A tryptophan on a loop, flanked by an arginine and an aspartate, marks the site considered here on a DinB-like domain-containing protein from Actinomycetes. The site also takes in a tyrosine-bearing loop and helices with both charged and nonpolar side chains.

Target sequence: MSTSTTGDVRAAQRILADAFTRMDDLAEELTASIDDVVAKYRPDPESNSIAWLVWHSARVMDDHVSELAGKPQLWDTWREKFDLPFGPEATGYGQRPADVRKVHPDLDKLYAYFHAVYERVIEYIESLTPEELDRVVDRRWDPPVTASSRLVSVLGDVTQHLGQASYVKGLAERADAD

Starting minibinder, 78 residues: QELTESQQKNRAALRRVVDELRARGLDPSDPRAFARALREEVGKTGAEPTYRDRKEVLLAAGVRFESEGTFMLFMSQI

In silico complex, binder last:
Amino acid sequence: MSTSTTGDVRAAQRILADAFTRMDDLAEELTASIDDVVAKYRPDPESNSIAWLVWHSARVMDDHVSELAGKPQLWDTWREKFDLPFGPEATGYGQRPADVRKVHPDLDKLYAYFHAVYERVIEYIESLTPEELDRVVDRRWDPPVTASSRLVSVLGDVTQHLGQASYVKGLAERADAD
Amino acid sequence: QELTESQQKNRAALRRVVDELRARGLDPSDPRAFARALREEVGKTGAEPTYRDRKEVLLAAGVRFESEGTFMLFMSQI
């Protein structure tokens, strides 16, 4: 069943933990370095804001990694603190400009949620075994999705969205300077 | 395993979108066609489909994507 070795797991753990830690560092920097005006800024009516992008990134990590770990999402208890007008399972995917504008939580609270999810992700990574790394979690894809493949997909999504948030920050700060 | 009333409503709305697009000869994996049809359906029903609702319905309907990662990125683009 599993073809991964203990050495393979240790290498995967080192790489993935480093990568997700960089995302936590970036989320901290983003939320600590802006105010509410910059956090809500959108380059055009169809664009996502920094606040939305950071929230969405945390929701994606929570949704997918909590599922991998077999745990309830952290969002189940955190969503009450955010008071968002969305259903309890909302992750932001497919939301329209009107929905994006509704995402403006306190930046400290936003990072606190992101960081709590990040800690859940690190805990899961540290718990990996050869069997878990290779575990098939969705057979509807070709090739079937493994736990390791899903972690890579989640990392890619978060990296892309936080990169977008960093780009929007630069745009917002230059526009404000005018 | 038991879907909530909200999940049932959302998934029924998505199935109607896929069926309508196919009946009109449109590709449900075309993000512009899908987004337009979904907007109309949401306007009529007030459905709030989640990522999981969309994945479950589209995959069950045989709408194909290259990978889970590609599907995640695809959803971010529409």

All structures and binding effects described here come from computation, and none is an experimental measurement. Each step edits the parent, meaning the best design so far, and edits are always to binder residues.

Step 1 is L59E, in binder helix 3, where the leucine rests against target R140 and W141. Computed binding drops sharply, and the variant cannot be placed reliably on the target. Although glutamate could in principle pair with R140, the position seems to need a nonpolar side chain beside the tryptophan ring.

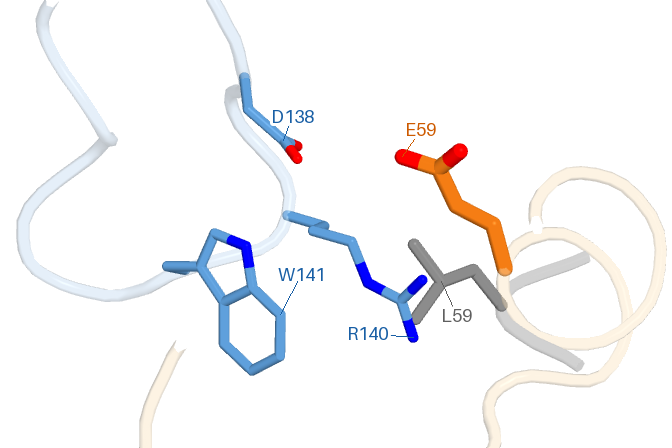
L59E beside target D138, R140 and W141, with the old side chain in gray, the new one in orange and target residues in blue. Only one of the repeated predictions is pictured each time, with dashes for its possible hydrogen bonds; the text counts only contacts that most of the models share.

Step 2 combines E48N, Y51F and R52N. In the parent, E48 grazes target F86 and G87, Y51 lies against target H64 and Y93, and R52 forms salt bridges with target D63 and E67. The set is predicted to be strongly deleterious, with no dependable bound structure. Losing the salt bridges is a plausible cause, but the missing tyrosine hydroxyl or glutamate could also matter.

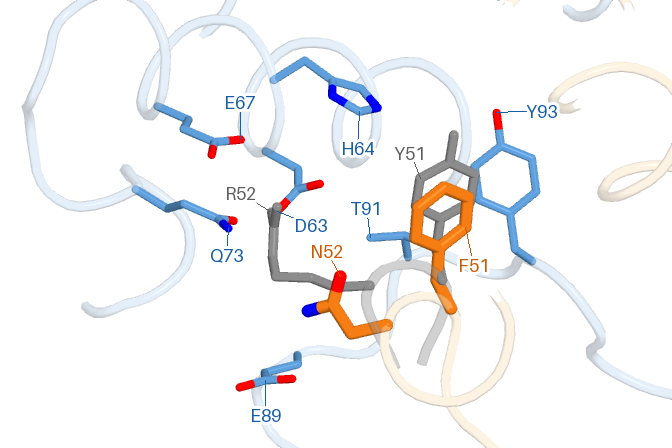
Y51F and R52N with target D63, H64, E67 and Y93.

Step 3 makes E68K in helix 4. The glutamate sits against target W141 and V145 and pairs with R150, though the like-charged D138 is close. Computed binding goes far down. The binding mode becomes uncertain, probably because lysine turns attraction to R150 into repulsion.

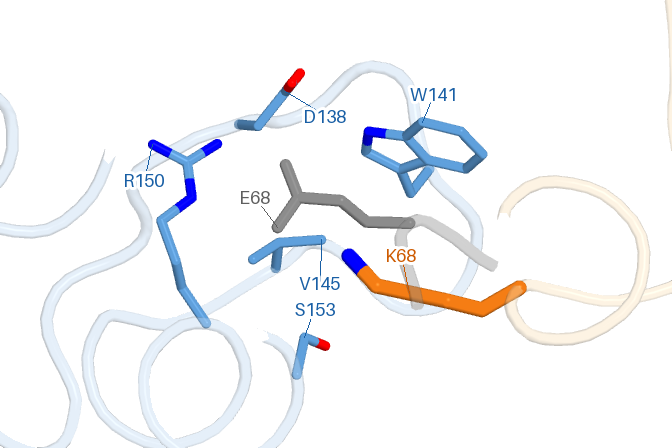
E68K laid onto the parent's pose, near target D138, W141, V145 and R150.

Step 4 brings Q8R, G69A and L73R. Binder Q8 has no lasting contact, while G69 and L73 just reach target S153 and Q160, respectively. The prediction is neutral, so the parent stays. The new residues remain equally peripheral, which may explain the tolerance. Elsewhere, binder R52 gains a hydrogen bond to the target D63 backbone, and binder M72 leaves target H64.

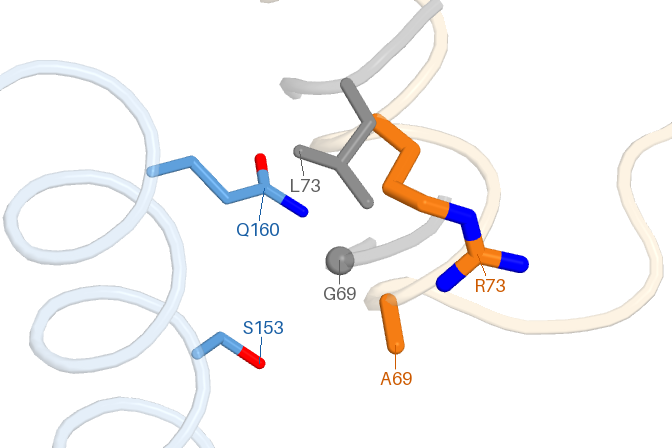
L73R and G69A with target S153 and Q160.

Step 5 is S67P, at a loop serine that brushes target W141. Computed binding holds level, and the edit is not kept. Proline makes the same faint contact, and binder E66 settles against W141 without evident benefit.

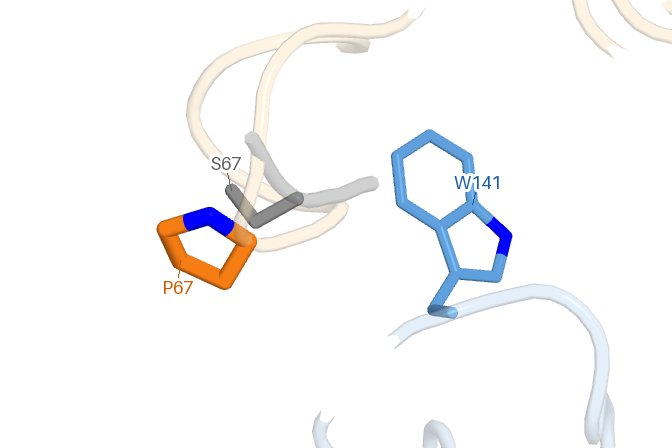
S67P next to target W141.

Step 6 tries Y51L, replacing the helix 3 ring that meets target H64 and Y93. A large fall in computed binding follows, and no trustworthy placement emerges. Leucine is hydrophobic but shorter, with neither a flat face nor a hydroxyl, so it probably cannot stand in for tyrosine against these aromatic neighbours.

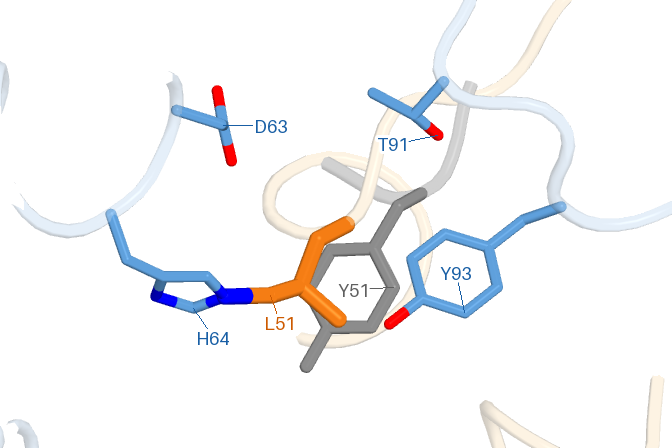
Y51L among target D63, H64, T91 and Y93.

Step 7 joins R39F, E56R and F71L. Binder R39 leans on target R96, E56 pairs with target R140, and F71 contacts target W141. Together the edits are predicted to be highly deleterious, leaving the complex poorly defined. An arginine facing R140 and a lost ring beside W141 are both plausible causes, but no edit is isolated.

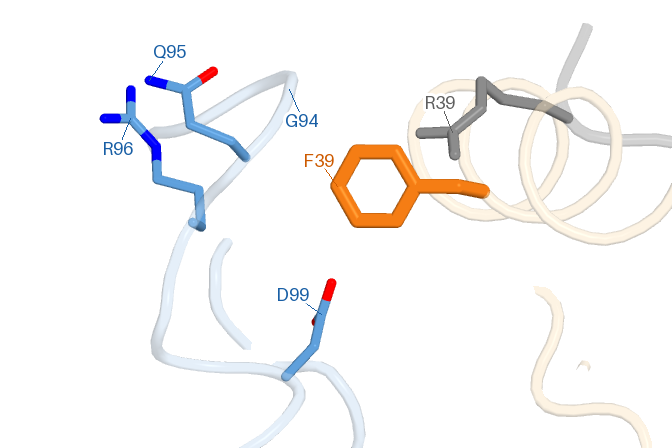
R39F near target G94, Q95, R96 and D99.

Step 8 makes R52K, E68D and L73Q. The original residues bridge to target D63 and E67, pair with target R150, and skim target Q160, respectively. Computed binding goes down, and the new contacts cannot be assigned reliably. Both charges are preserved, suggesting that side-chain reach and shape also count, although L73Q may contribute.

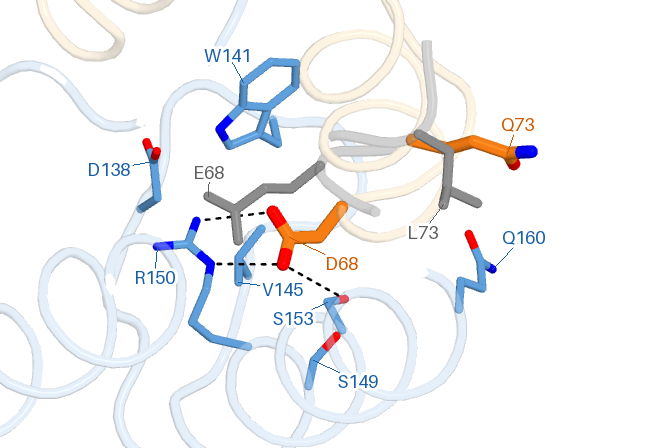
E68D and L73Q with target W141, R150, S153 and Q160.

Step 9 is T50S, in the loop before helix 3, where threonine touches target E89. There is no appreciable change in computed binding, and the parent is retained. Serine keeps the contact, so the methyl group appears dispensable. Binder M72 again loses touch with target H64.

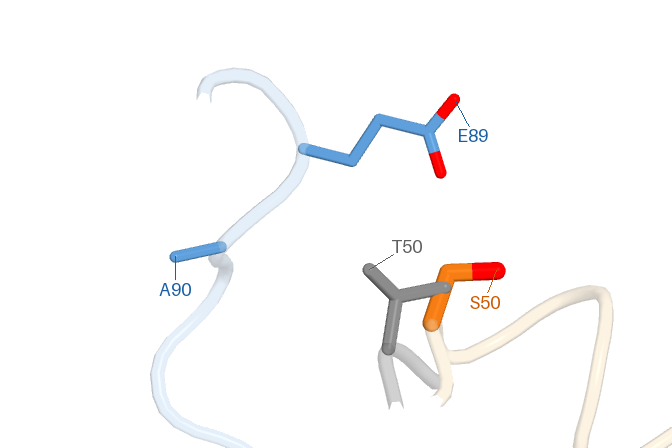
T50S beside target E89 and A90.

Step 10 introduces R54I in helix 3, where arginine only grazes target Y93 and G94. The edit is predicted to be severely deleterious, and no reliable complex results. Such light contacts do not explain the loss. Isoleucine branches close to the backbone, which may suit this helix or the space beside the target loop poorly.

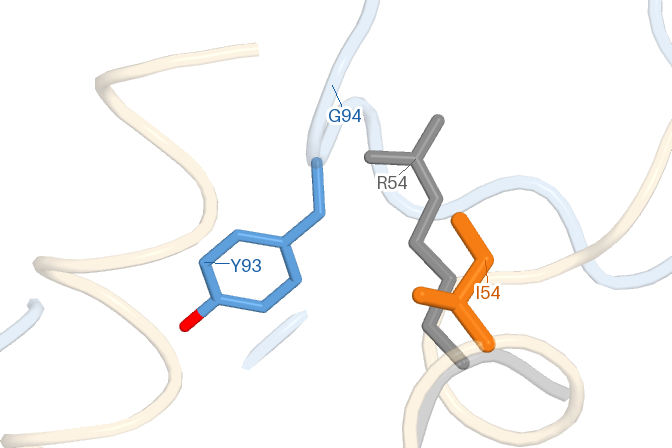
R54I laid onto the parent's pose, beside target Y93 and G94.

Step 11 is E56D, shortening the acid that pairs with target R140. Computed binding goes up, and this variant becomes the parent. Aspartate keeps the salt bridge, while binder R52 adds a hydrogen bond to the target D63 backbone. The shorter side chain may seat helix 3 more comfortably in this particular design, though the same hydrogen bond accompanies no gain in step 4.

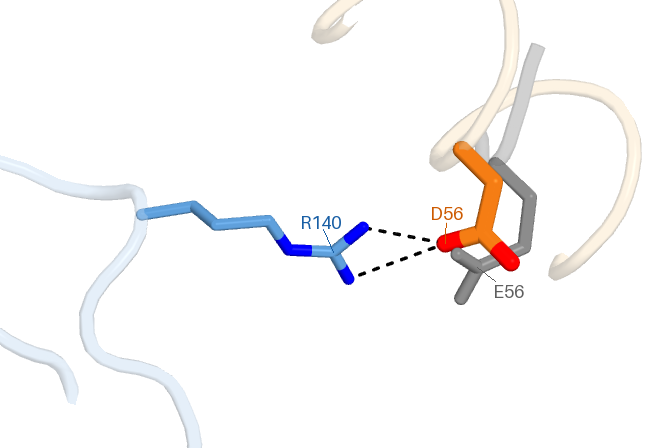
E56D facing target R140.

Step 12 combines E48M, R52Y and R64Y. Binder E48 skims target F86 and G87, R52 engages target D63 and E67, and R64 has no stable partner. Computed binding falls steeply, with no convincing bound arrangement. As in steps 2 and 8, R52 is replaced alongside other residues, so the importance of its salt bridges is likely but unproven.

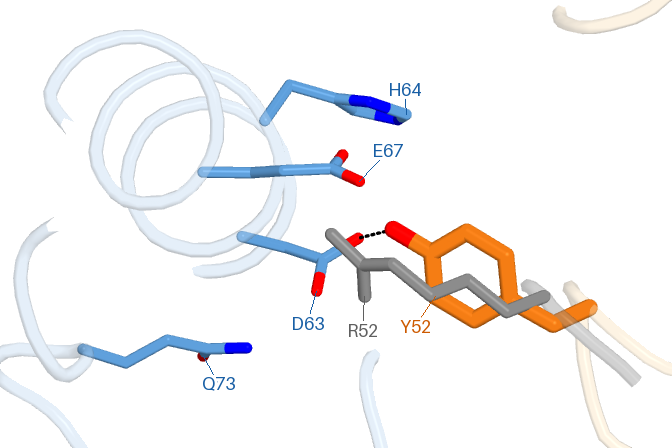
R52Y near target D63, H64, E67 and Q73.

Step 13 makes R54F. In the current parent, this arginine hydrogen-bonds to the backbone of target Y93. The edit is predicted to be strongly beneficial and is carried forward. Phenylalanine lies against Y93, and the contrast with isoleucine suggests that a flat ring fits where hydrophobicity alone is insufficient. Other contacts shift too: the binder G43 backbone hydrogen-bonds to target R96, binder E48 meets target F86, and binder E68 is no longer close to the like-charged target D138. Binder R39 stops leaning on R96, and R52 loses its bond to the target backbone.

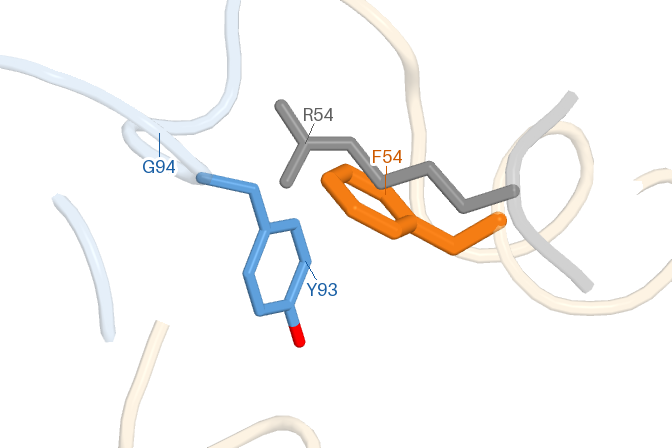
R54F with target Y93 and G94.

Step 14 is E66P, at a loop residue in marginal contact with target D142. Computed binding stays about the same, and the parent is unchanged. Proline is just as marginal, so neither removing the charge nor stiffening the loop appears to offer much.

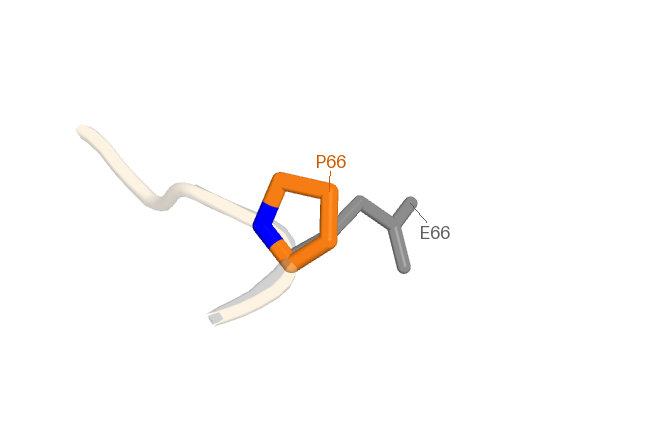
E66P, with no target residue near enough to be drawn.

Step 15 groups E66P with G69A and M72F. The first two positions lightly touch target D142 and S153, while M72, in helix 4, rests on target H64, S153, V154 and D157. The combination is predicted to be beneficial, and all three edits enter the parent. P66 and A69 stay at the fringe, whereas F72 keeps the methionine's partners and also reaches target V60. Fuller packing by the ring is the likeliest explanation, but M72F is not tested alone.

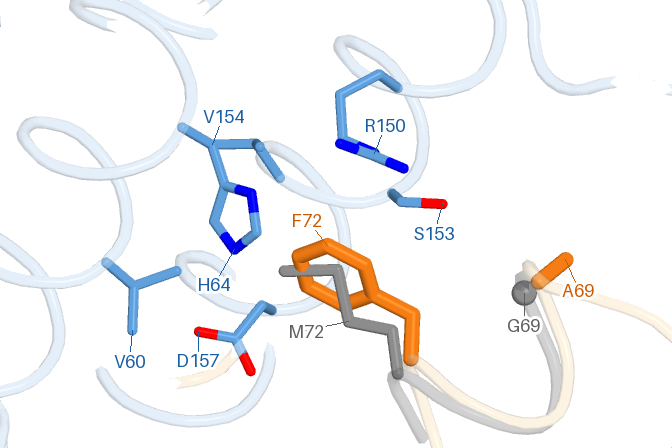
M72F and G69A with target V60, H64, S153, V154 and D157.

Step 16 applies S6A, V18I and D56E. In helix 1, S6 brushes target E89 and V18 has no persistent contact, while D56 in helix 3 pairs with target R140. The net prediction is neutral, and the edits are dropped. E56 maintains the salt bridge, and neither A6 nor I18 holds a target contact. Binder E48 slips off target A90 at little apparent cost.

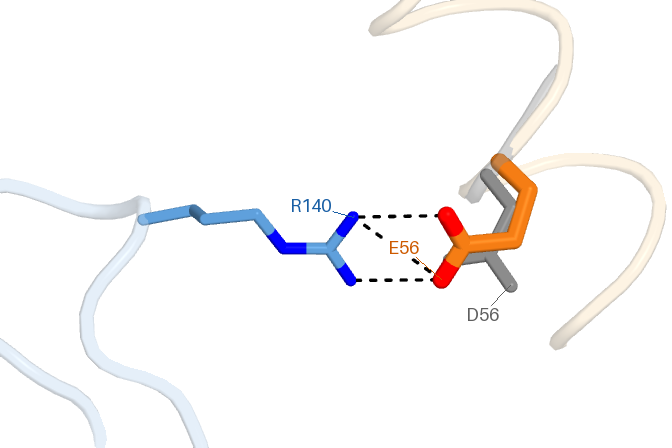
D56E beside target R140.

Step 17 tests D56E alone, again at the salt bridge to target R140. Computed binding is essentially unchanged, so D56 stays. Glutamate makes the same pairing. The advantage of aspartate in step 11 therefore seems to depend on the surrounding design, and the intervening edits may have made side-chain length less important here.

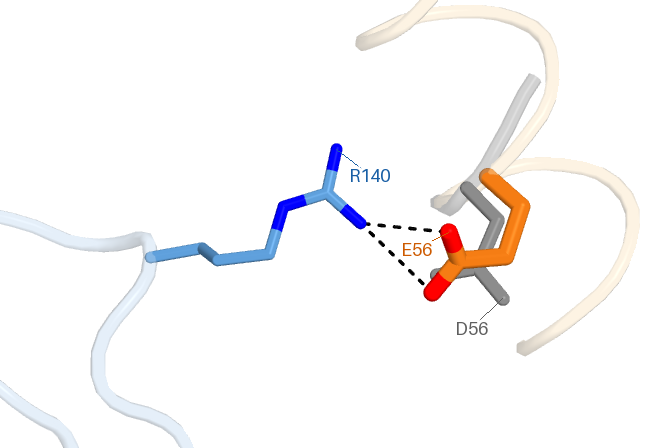
D56E and target R140.

Step 18 combines F54L, D56E and F72L. Binder F54 lies on target Y93, D56 pairs with target R140, and F72 spans target V60, H64, S153, V154 and D157. Computed binding declines, and the parent stands. L54 still touches Y93 and E56 keeps the bridge, but L72 retains only S153. Binder Y51 also loses target Y93, and binder E48 loses target A90. Since D56E alone is neutral, the cost probably comes from removing one or both rings.

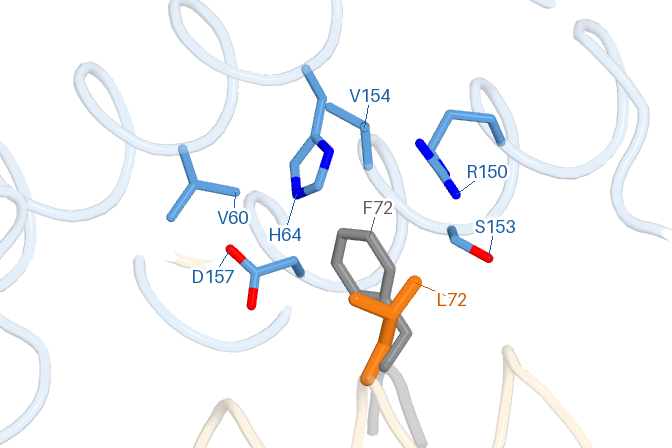
F72L among target V60, H64, S153, V154 and D157.

The best design overall is the one from step 15, carrying R54F, E56D, E66P, G69A and M72F. Its computed binding is far above that of the start, and its interface is predicted with confidence.

Final sequence: QELTESQQKNRAALRRVVDELRARGLDPSDPRAFARALREEVGKTGAEPTYRDFKDVLLAAGVRFPSEATFFLFMSQI

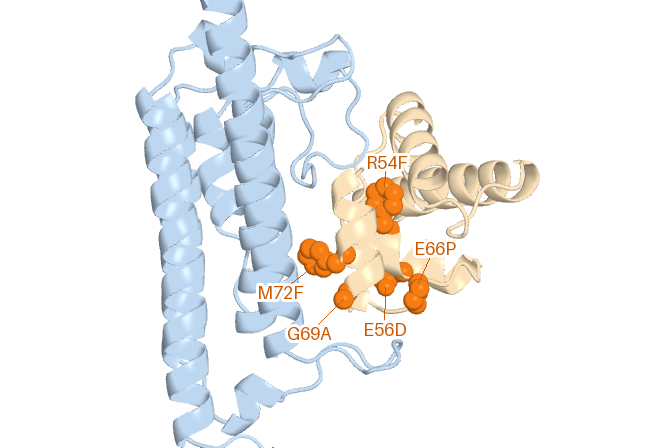
The whole final complex, with the target in pale blue, the binder in pale orange and side chains that differ from the start as orange spheres.

For this target, the predictions favor an interface carried mainly by binder helices 3 and 4, with aromatic side chains at its centre. Tyrosine at 51 and phenylalanine at 54 meet target Y93, and phenylalanine at 72 covers the helical surface around target V60, H64 and V154. Target W141 takes nonpolar partners, leucine at 59 and probably phenylalanine at 71. Around these, the favored charges complement the target: arginine at 52 toward D63 and E67, either acid at 56 toward R140, and glutamate at 68 toward R150.

The predictions argue against an acid at 59, a positive charge at 68, leucine at 51 and isoleucine at 54. Less directly, they discourage replacing R52, reversing the charge at 56, or trading the rings at 54 and 72 for leucines. Peripheral positions such as 50, 66 and 67 tolerate the edits tried, but offer no predicted gain on their own.